# Design review: an antibody Fv against archaeal CheY

The binder covers a surface of the archaeal chemotaxis protein CheY where two helices meet their neighboring loops. Acidic side chains lie toward one side and lysines toward the other, with prolines and other nonpolar residues in between. All structures and binding effects described here are computed, not measured in a laboratory.

Target sequence: MAKILVVDDSFDDLETIKQVLETKKHEVTVATNGAQALNAAKITNFDLILLDIQMPTLSGYDLIGLLKEKMNGRTKVVFVSIIPRREADLTEVDGFIQKPFSPKAVLEEVGRMLAA

Starting design: VH: EVQLQESGPSLVKPSQTLSLTCSVTGDSSSRKTFSWIRKFPGNKLEYMGYIASSDATYYHPSLKSRISITRDTSKNQYYLQLNSVTTEDTATYYCASHLLGVWGAGTTVTVSS VL: DIVLTQSPATLSVTPGDSVSLSCRASQSVDEFVHWYQQKSHESPRLLIKYADKLVSGIPSRFSGSGSGTDFTLSINSVETEDFGMYFCQQFLNNPWTFGGGTKLEIK

In silico complex, binder last:
């Protein structure tokens, strides 16, 4: 049972990831933009953040810097992105999920992050 | 309430390209995921693929070489293009919303000489 | 590909009977199964999501159960409007696949 924040400007991707993670009894908070994500991180100490790179206004690269000011040092961060893995800058994150994703891919990466 | 309507030709000749349109109404958001599914004679359903709000696409491996799913956000329309059709592509074609929650009425396409 | 096998292919019943329709997956799909109803000349309608979650607006006589490889759609006291085709679908892993369907018909 983990507390997970999912940040993505796509309502359908958020709904899918939320429902998939809830089948494993995780507590999922969703945010559609950086402001919502920062407000959520101010209130809750998340175990894991799933973060889209390509969002309007504030990219996942920009947002992760702001989120780290509000996170404790044990929070894991995973990018979820259309950008190919080898083209993404992964230096600030612990994992990666390539779009388009299956529920299986989400569960595998989240499980790996939480086992560490 | 989301409503989906498929349109396109009812008859296509072998080796031609099948082009279908899904028109979406009752939803003001253009950032949605939509799927294409087909039902063959004999009631077999095949999931063909989707286009996500991010423009990420997934295609069934058996169709990947000849399928394209695209959208026009300004028209709230989604498109299926299937190249090099054969009589085995004769089916009723459906578009559907995210996780197949809402389906269109379907359009029957016959591939015949 | 994950194969879904539905049984029986046809189920003939009298209104008022209670029935169970089976869907078996070739490998575990956890809870990632949807059930659909398709009546003649209509589009498919989602009945059950995530194996056991009844969709809003679907009569409570419908229920789903199962996890892993074995799934059941149950209809308590079949009504005349329930006759038609029923499909299961897995969406755990790509490609998403459907069962071959069960036809529920009047005896």
């Amino acid at each position: 049972m983990a507390k997970i924040l999912v940040v993505d400007d796509s309502f359908d991707d958020l709904e899918t990831i939320k429902q998939v993670l809830e089948t494993k009894k995780h507590e999922v908070t969703v945010a559609t933009n950086g402001a919502q994500a920062l407000n959520a991180a101010k209130i809750t100490n998340f175990d894991l953040i799933l973060l889209d790179i390509q969002m309007p206004t504030l990219s996942g690269y920009d947002l992760i810097g702001l989120l780290k000011e509000k996170m404790n040092g044990r929070t894991k961060v995973v990018f979820v992105s259309i950008i190919p893995r080898r083209e993404a800058d992964l230096t600030e994150v612990d994992g990666f999920i390539q779009k388009p994703f299956s529920p299986k891919a989400v569960l595998e990466e989240v499980g790996r992050m939480l086992a560490a | 309430e989301v409503q989906l309507q498929e349109s396109g030709p009812s008859l296509v000749k072998p080796s031609q390209t099948l082009s279908l349109t899904c028109s979406v109404t009752g939803d003001s958001s253009s950032r949605k995921t939509f799927s294409w599914i087909r039902k063959f004679p004999g009631n077999k359903l095949e999931y063909m693929g989707y286009i996500a709000s991010s423009d990420a696409t997934y295609y069934h491996p058996s169709l990947k070489s000849r399928i394209s799913i695209t959208r026009d956000t300004s028209k709230n329309q989604y498109y299926l293009q299937l190249n090099s059709v054969t009589t085995e592509d004769t089916a009723t074609y459906y578009c559907a919303s995210h996780l197949l929650g809402v389906w269109g009425a379907g359009t029957t396409v016959t591939v015949s000489s | 590909d994950i194969v879904l096998t539905q049984s029986p292919a046809t189920l003939s019943v009298t209104p008022g009977d209670s029935v169970s329709l089976s869907c078996r997956a070739s490998q575990s799909v956890d809870e990632f199964v949807h059930w659909y109803q398709q009546k003649s000349h209509e589009s498919p309608r989602l009945l059950i999501k995530y194996a056991d979650k009844l969709v809003s607006g679907i009569p409570s006589r419908f229920s789903g159960s199962g996890s892993g490889t074995d799934f059941t759609l149950s209809i308590n006291s079949v009504e005349t409007e329930d006759f038609g085709m029923y499909f299961c679908q897995q969406f755990l892993n790509n490609p998403w696949t459907f069962g071959g369907g069960t036809k529920l018909e009047i005896k």

Numbering runs sequentially along each chain and follows no antibody scheme. Binder residues are marked heavy or light, and all others belong to CheY.

At the start, the heavy chain hydrogen bonds to CheY's Ser10, Asp12 and Thr16 and covers Ile82, Lys99 and Pro100. The light chain lies across the helical faces from Gln19 to Lys24 and from Pro103 to Leu107. Each trial is built on and compared with the working design, the best one so far.

## The Pro100 loop and the Asp12 helix

Trial 1 combines heavy Tyr50Trp, Asp55Glu and Tyr58Trp. Together they are predicted to hurt binding severely. In the working design, both CDR-H2 tyrosines rest against target Pro100, while heavy Asp55 only grazes Ile82. The variant cannot be placed reliably, so its contacts are unknown. The larger indole rings may crowd the proline, but no single mutation can be blamed.

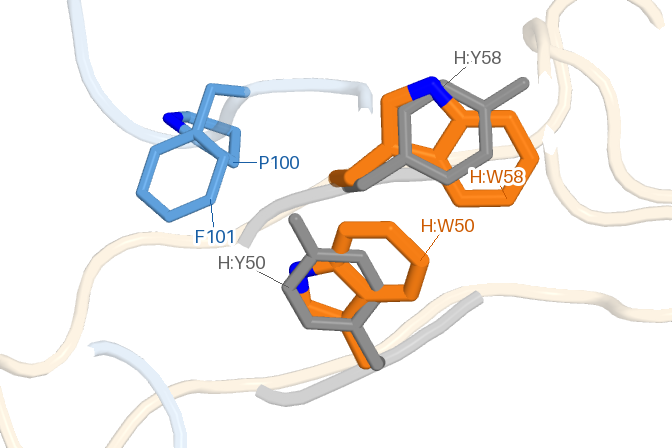
Heavy Tyr50Trp and Tyr58Trp beside Pro100 and Phe101, with old side chains in gray, new ones in orange and target residues in blue. The close-ups each come from a single predicted structure, whose polar contacts are dashed; the description keeps to bonds found in a majority of the models.

In trial 2, our model estimates that heavy His98Thr with light Asp30Trp greatly diminishes binding. Heavy His98, in CDR-H3, lies against Asp12 and hydrogen bonds to its backbone and to Thr16. Light Asp30, in CDR-L1, forms a salt bridge with Lys24. This variant also lacks a dependable structure. Threonine may be too short to replace the histidine, and tryptophan has no charge to pair with the lysine.

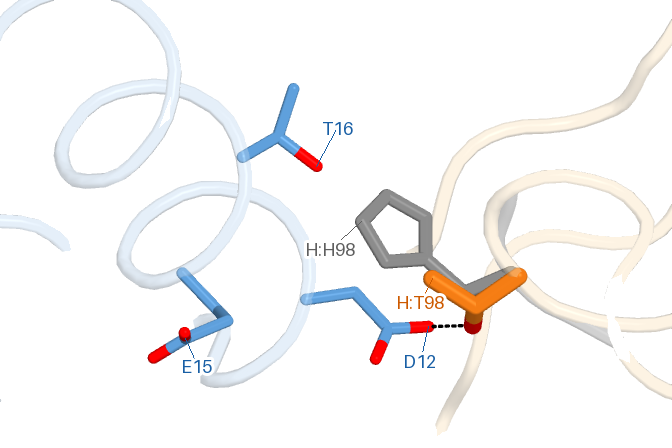
Heavy His98Thr with target Asp12, Glu15 and Thr16.

## The helical faces

Binding after light Asp30Tyr, trial 3, is predicted to be weaker. The tyrosine settles against Leu107 and gives up the Lys24 salt bridge, and heavy Tyr58 leaves Pro100. Heavy Arg31 gains salt bridges to Asp12 and Glu15, and light Asn93 a hydrogen bond to Ser102, but these do not appear to compensate. An acid opposite Lys24 seems worth keeping.

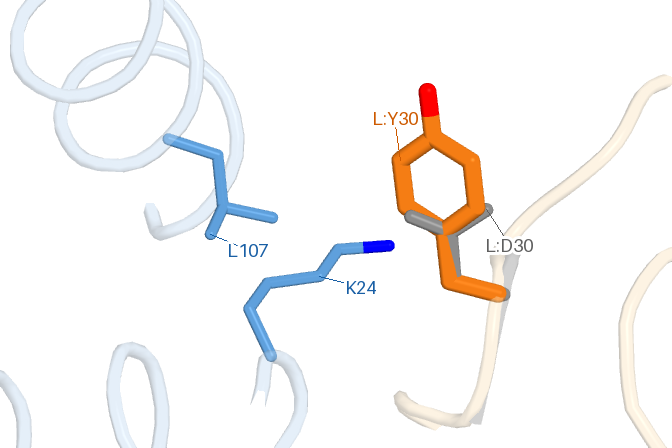
Light Asp30Tyr with target Lys24 and Leu107.

In trial 4, the modelled interaction made by the light Leu92Tyr variant gains strength over the working design. Old and new residues at this CDR-L3 position both lie against Pro103 and Lys104 and share a main-chain hydrogen bond with Lys104. Elsewhere, heavy Ala56 loses touch with Lys99. The contacts do not explain the gain, though a broad ring may cover the proline and the lysine's hydrocarbon stem more fully. The mutation is carried forward.

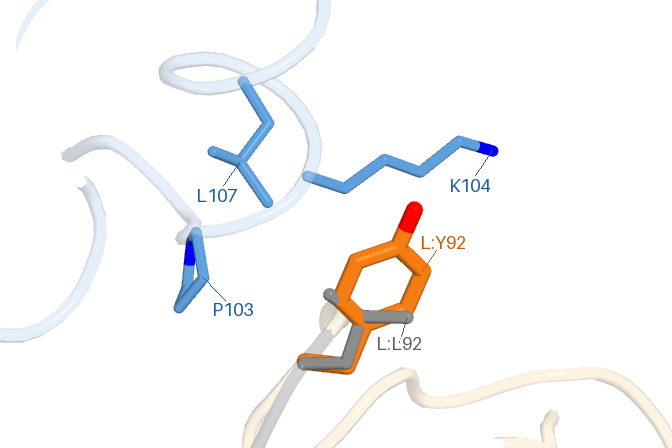
Light Leu92Tyr with target Pro103, Lys104 and Leu107.

Let's talk about trial 5, heavy Thr33Ser. It leaves predicted binding about the same. Serine keeps this CDR-H1 position's backbone hydrogen bond and packing with Asp12 but loses the side-chain hydrogen bond. Heavy Arg31 picks up packing and a main-chain hydrogen bond with Phe11, which may offset the loss. The working design keeps threonine.

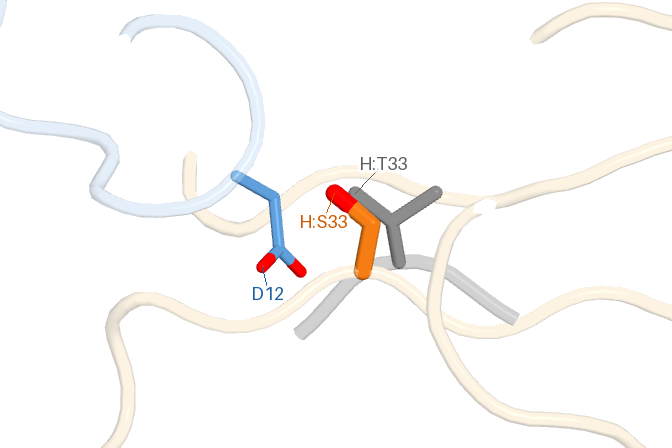
Heavy Thr33Ser with target Asp12.

For trial 6, our model estimates that heavy Leu99Gly with light Phe91Ile diminishes binding. Heavy Leu99 only brushes Thr16, and glycine makes no lasting contact. In CDR-L3, light Phe91 sits against Pro103, which isoleucine hardly reaches. Light Glu31 gains a salt bridge to Lys24 and light Tyr50 a hydrogen bond to Gln19. The cost could come from the missing ring, a more flexible CDR-H3, or both.

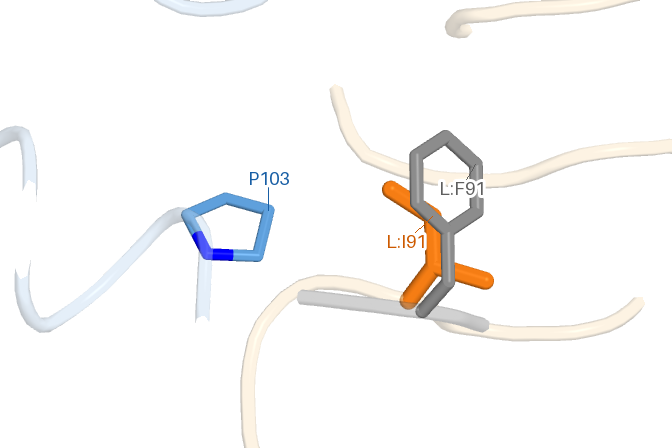
Light Phe91Ile with target Pro103.

Binding after light Tyr50Glu, trial 7, is expected to be much weaker. The CDR-L2 tyrosine leans on Gln19, whereas glutamate only skims Gln19 and Thr23. Light Asn93 gains a hydrogen bond to Ser102, evidently too little to compensate. This uncharged patch of helix probably suits a flat ring better than a carboxylate, which is costly to pull from water without a partner.

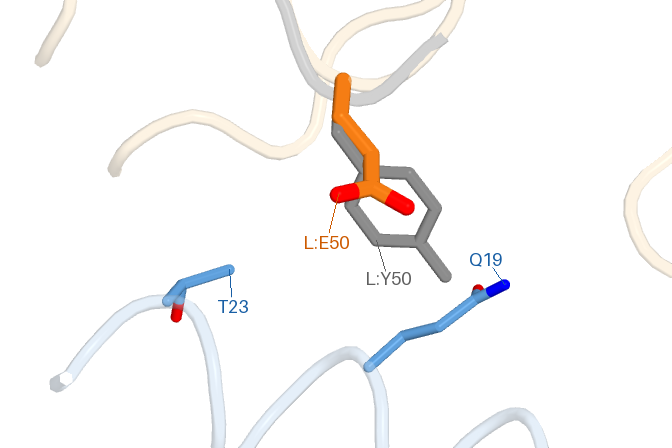
Light Tyr50Glu with target Gln19 and Thr23.

## The Lys104 edge and the acidic pocket

In trial 8, the computed interaction made by the light Asn93Asp and Asn94Trp variant gains strength over the working design. Light Asp93 keeps the asparagine's packing against Lys104 and adds a salt bridge to it. Light Trp94 lies against Phe101, where the old asparagine merely grazed Ser102, and light Glu31 now meets Thr23. Both the charge pairing and the added aromatic surface plausibly help, but the trial does not separate them. Both mutations are carried forward.

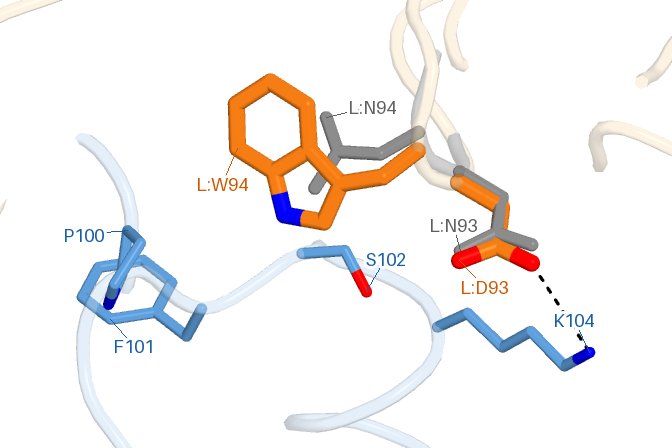
Light Asn93Asp and Asn94Trp with target Pro100, Phe101, Ser102 and Lys104.

Let's talk about trial 9: heavy Ser54Lys, heavy Ala56Val and light Glu31Leu. The set is predicted to help binding. In CDR-H2, heavy Ser54 scarcely reaches Ile82, but lysine extends to form salt bridges with Asp9 and Asp52, lying along Gln54 and hydrogen bonding to its backbone. Heavy Val56 covers Ile82, Lys99 and Pro100, where alanine meets only Ile82. Light Leu31 rests on Thr23 as the glutamate did, and heavy Ser53 loses its hydrogen bond to Ser10. Reaching the acidic pocket and filling the nonpolar patch are likely contributors, though neither is isolated. All three mutations join the working design.

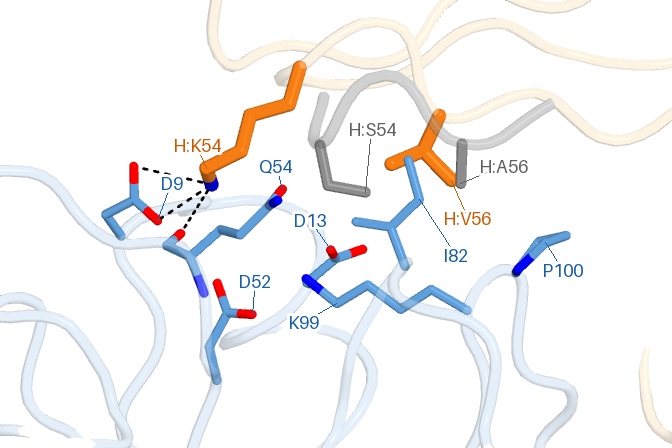
Heavy Ser54Lys and Ala56Val with target Asp9, Asp52, Gln54, Ile82, Lys99 and Pro100.

## Around Gln19 and Pro103

In trial 10, our model estimates that light Tyr50Trp with light Phe91Tyr reduces binding. Tryptophan keeps the packing against Gln19 and adds a hydrogen bond to it, but light Tyr91 has little contact with Pro103. Light Trp94 loses the packing and backbone hydrogen bond it has with Phe101 in the working design. Heavy Val56 leaves Lys99, while heavy Lys54 gains Ile82. The added hydroxyl may displace CDR-L3, although the bulkier tryptophan could also shift the binder.

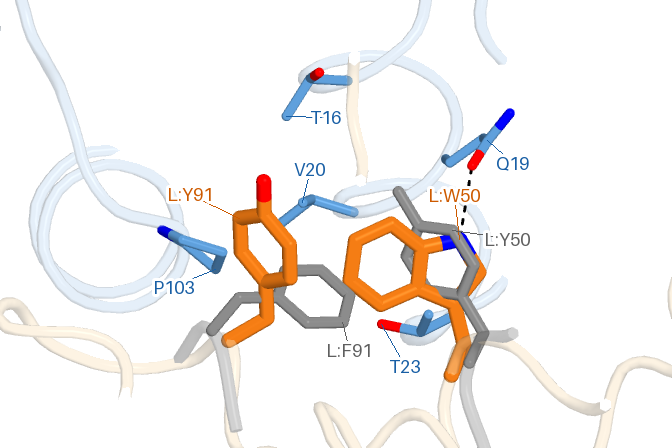
Light Tyr50Trp and Phe91Tyr with target Thr16, Gln19, Val20, Thr23 and Pro103.

Binding after heavy Leu99Thr, light Phe91Val and light Asp93Leu, trial 11, is modelled as weaker. Threonine loses the faint contact with Thr16, valine hardly reaches Pro103, and leucine gives up the Lys104 salt bridge and most of the packing. New contacts from light Lys49 to Gln19 and from light Trp94 and Trp96 to Ser102 come with lost packing at Pro100, Lys99 and Thr23. Removing the ring and the charge are both plausible causes.

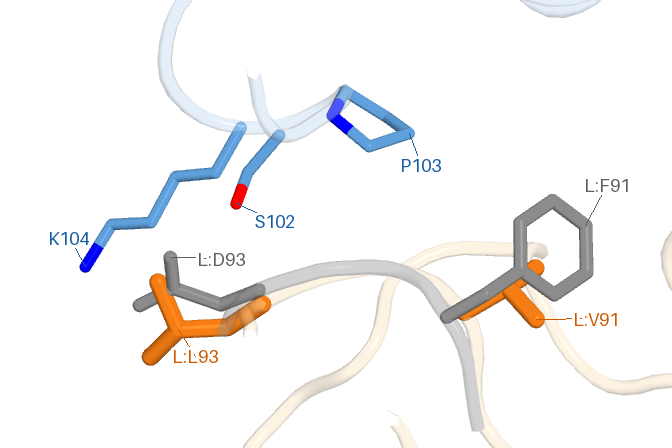
Light Asp93Leu and Phe91Val with target Ser102, Pro103 and Lys104.

In trial 12, the variant with heavy Thr57Gly, light Asp30Tyr and light Tyr50Phe loses a great deal of predicted strength against the working design. Light Tyr30 lies against Lys24 without the salt bridge, while light Phe50 keeps Gln19 and adds Thr23. Glycine drops the threonine's slight contact with Pro100, and neighboring heavy Val56 comes away from Lys99 and Pro100. Light Trp94 loses its hydrogen bond to Phe101, though heavy Tyr58 gains Lys99 and light Trp96 gains Ser102. The lost charge pair echoes trial 3, and a loosened CDR-H2 may add to the cost.

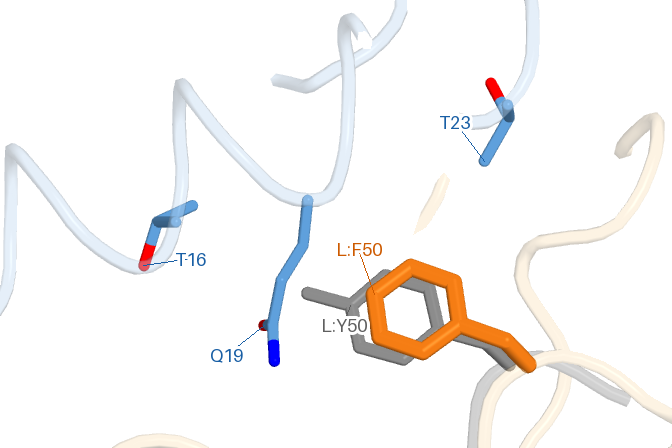
Light Tyr50Phe with target Thr16, Gln19 and Thr23.

## The charged flanks and the nonpolar center

Let's talk about trial 13, heavy Lys54Tyr. It makes little difference to predicted binding. The lysine's salt bridges to Asp9 and Asp52 and its contacts with Gln54 give way to a tyrosine that packs and hydrogen bonds with Asp9. Positive charge therefore seems dispensable here if a long hydrogen-bond donor reaches the pocket. Lysine stays in the working design.

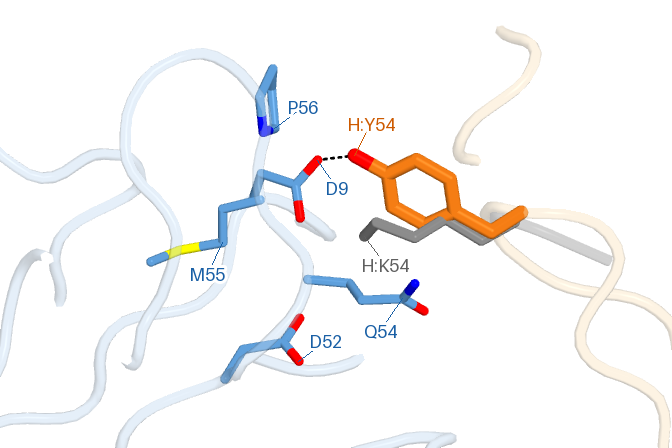
Heavy Lys54Tyr with target Asp9, Asp52, Gln54, Met55 and Pro56.

For trial 14, our model estimates that light Tyr92Asn with light Asp93Asn sharply diminishes binding. The asparagines only skim the stretch from Ser102 to Lys104. Packing against Pro103 and Lys104 falls away, as do the main-chain hydrogen bond and salt bridge to Lys104. Light Trp94 also releases Phe101, while heavy Lys54 gains Ile82. These CDR-L3 residues appear to support one another in seating the loop.

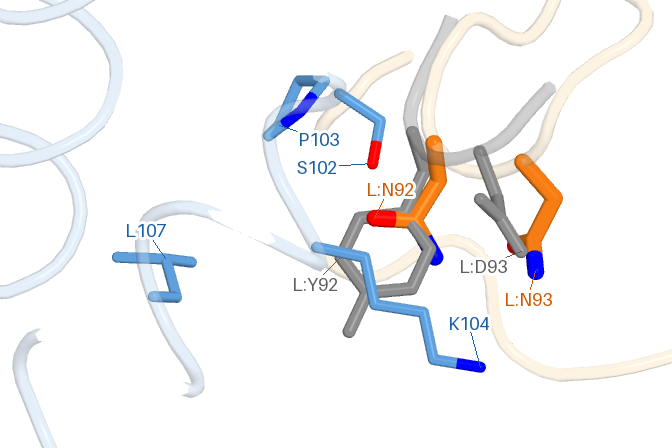
Light Tyr92Asn and Asp93Asn with target Ser102, Pro103, Lys104 and Leu107.

Binding after heavy His98Phe, trial 15, is predicted to be weaker. Phenylalanine rests against Thr16 but loses the Asp12 packing and cannot make the histidine's hydrogen bonds. Farther away, heavy Tyr50 leaves Pro100, heavy Val56 leaves Lys99, and light Trp94 loses its hydrogen bond to Phe101. Because this mutation comes alone, it suggests that the site needs histidine's polar nitrogens as well as its ring.

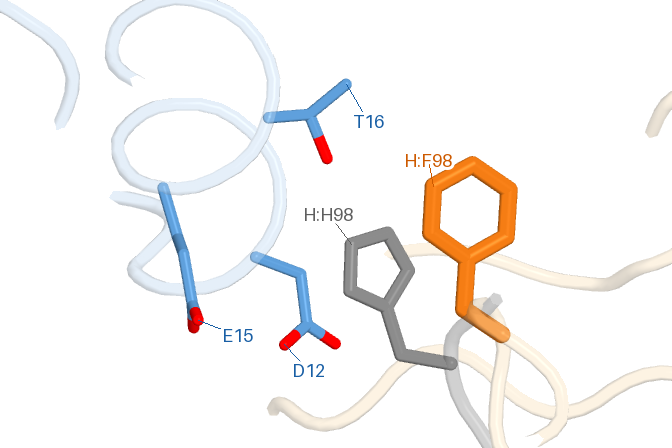
Heavy His98Phe with target Asp12, Glu15 and Thr16.

In trial 16, the modelled interaction made by the heavy Tyr58Arg, light Phe32Arg and light Tyr92Phe variant falls far below that of the working design. Before the change, heavy Tyr58 covers Pro100, light Phe32 nestles among Val20, Thr23, Pro103 and Leu107, and light Tyr92 holds Pro103 and Lys104. No trustworthy arrangement emerges for the variant. Charged arginines on largely nonpolar sites seem a likelier cause than the lost hydroxyl, but the effects are not separated.

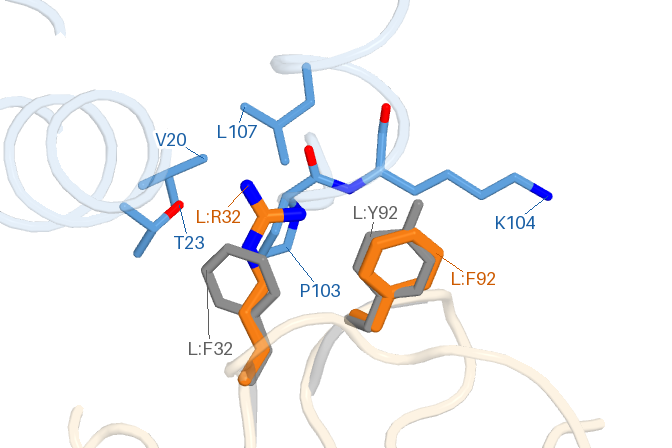
Light Phe32Arg and Tyr92Phe, laid onto the earlier design's pose, with target Val20, Thr23, Pro103, Lys104 and Leu107.

## The whole interface

The best design overall comes from trial 9 and is predicted to bind far better than the start. It carries heavy Ser54Lys and Ala56Val, with light Glu31Leu, Leu92Tyr, Asn93Asp and Asn94Trp.

Final design: VH: EVQLQESGPSLVKPSQTLSLTCSVTGDSSSRKTFSWIRKFPGNKLEYMGYIASKDVTYYHPSLKSRISITRDTSKNQYYLQLNSVTTEDTATYYCASHLLGVWGAGTTVTVSS VL: DIVLTQSPATLSVTPGDSVSLSCRASQSVDLFVHWYQQKSHESPRLLIKYADKLVSGIPSRFSGSGSGTDFTLSINSVETEDFGMYFCQQFYDWPWTFGGGTKLEIK

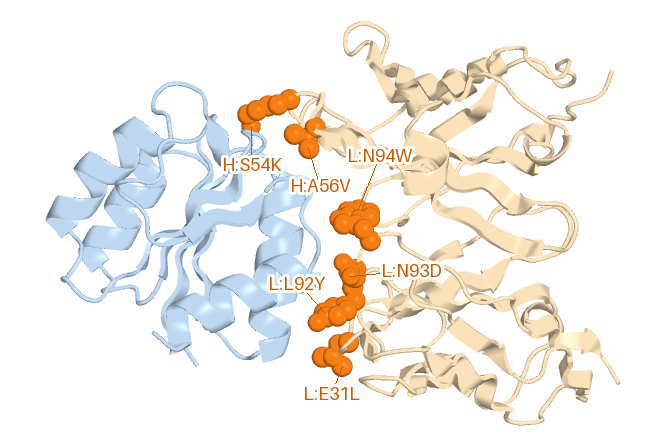
The final complex, with CheY in pale blue, the binder in pale orange and side chains that differ from the start as orange spheres.

On the light chain, the predictions favor aromatic rings over CheY's helices and the adjoining loop: light Phe32 between Val20 and Leu107, light Tyr50 on Gln19, light Phe91 and Tyr92 on Pro103, and light Trp94 on Phe101. They also favor acids facing the lysines, with light Asp30 at Lys24 and light Asp93 at Lys104. Among the gains, only light Leu92Tyr is shown on its own.

On the heavy chain, they favor the polar ring of heavy His98 at Asp12 and Thr16, and a small hydroxyl residue, threonine or serine, at heavy position 33. Heavy position 54 takes a long donor directed at Asp9, with lysine and tyrosine about equal. Heavy Tyr50, Val56 and Tyr58 supply the nonpolar cover around Pro100.

The predictions argue against removing either lysine-facing acid, putting an acid opposite Gln19, or replacing the histidine with a nonpolar ring. With less certainty, because the mutations come in groups, they also discourage glycine in the heavy loops, replacement of light Phe91, a small polar residue at light position 92, larger rings around Pro100, and arginine on the nonpolar center.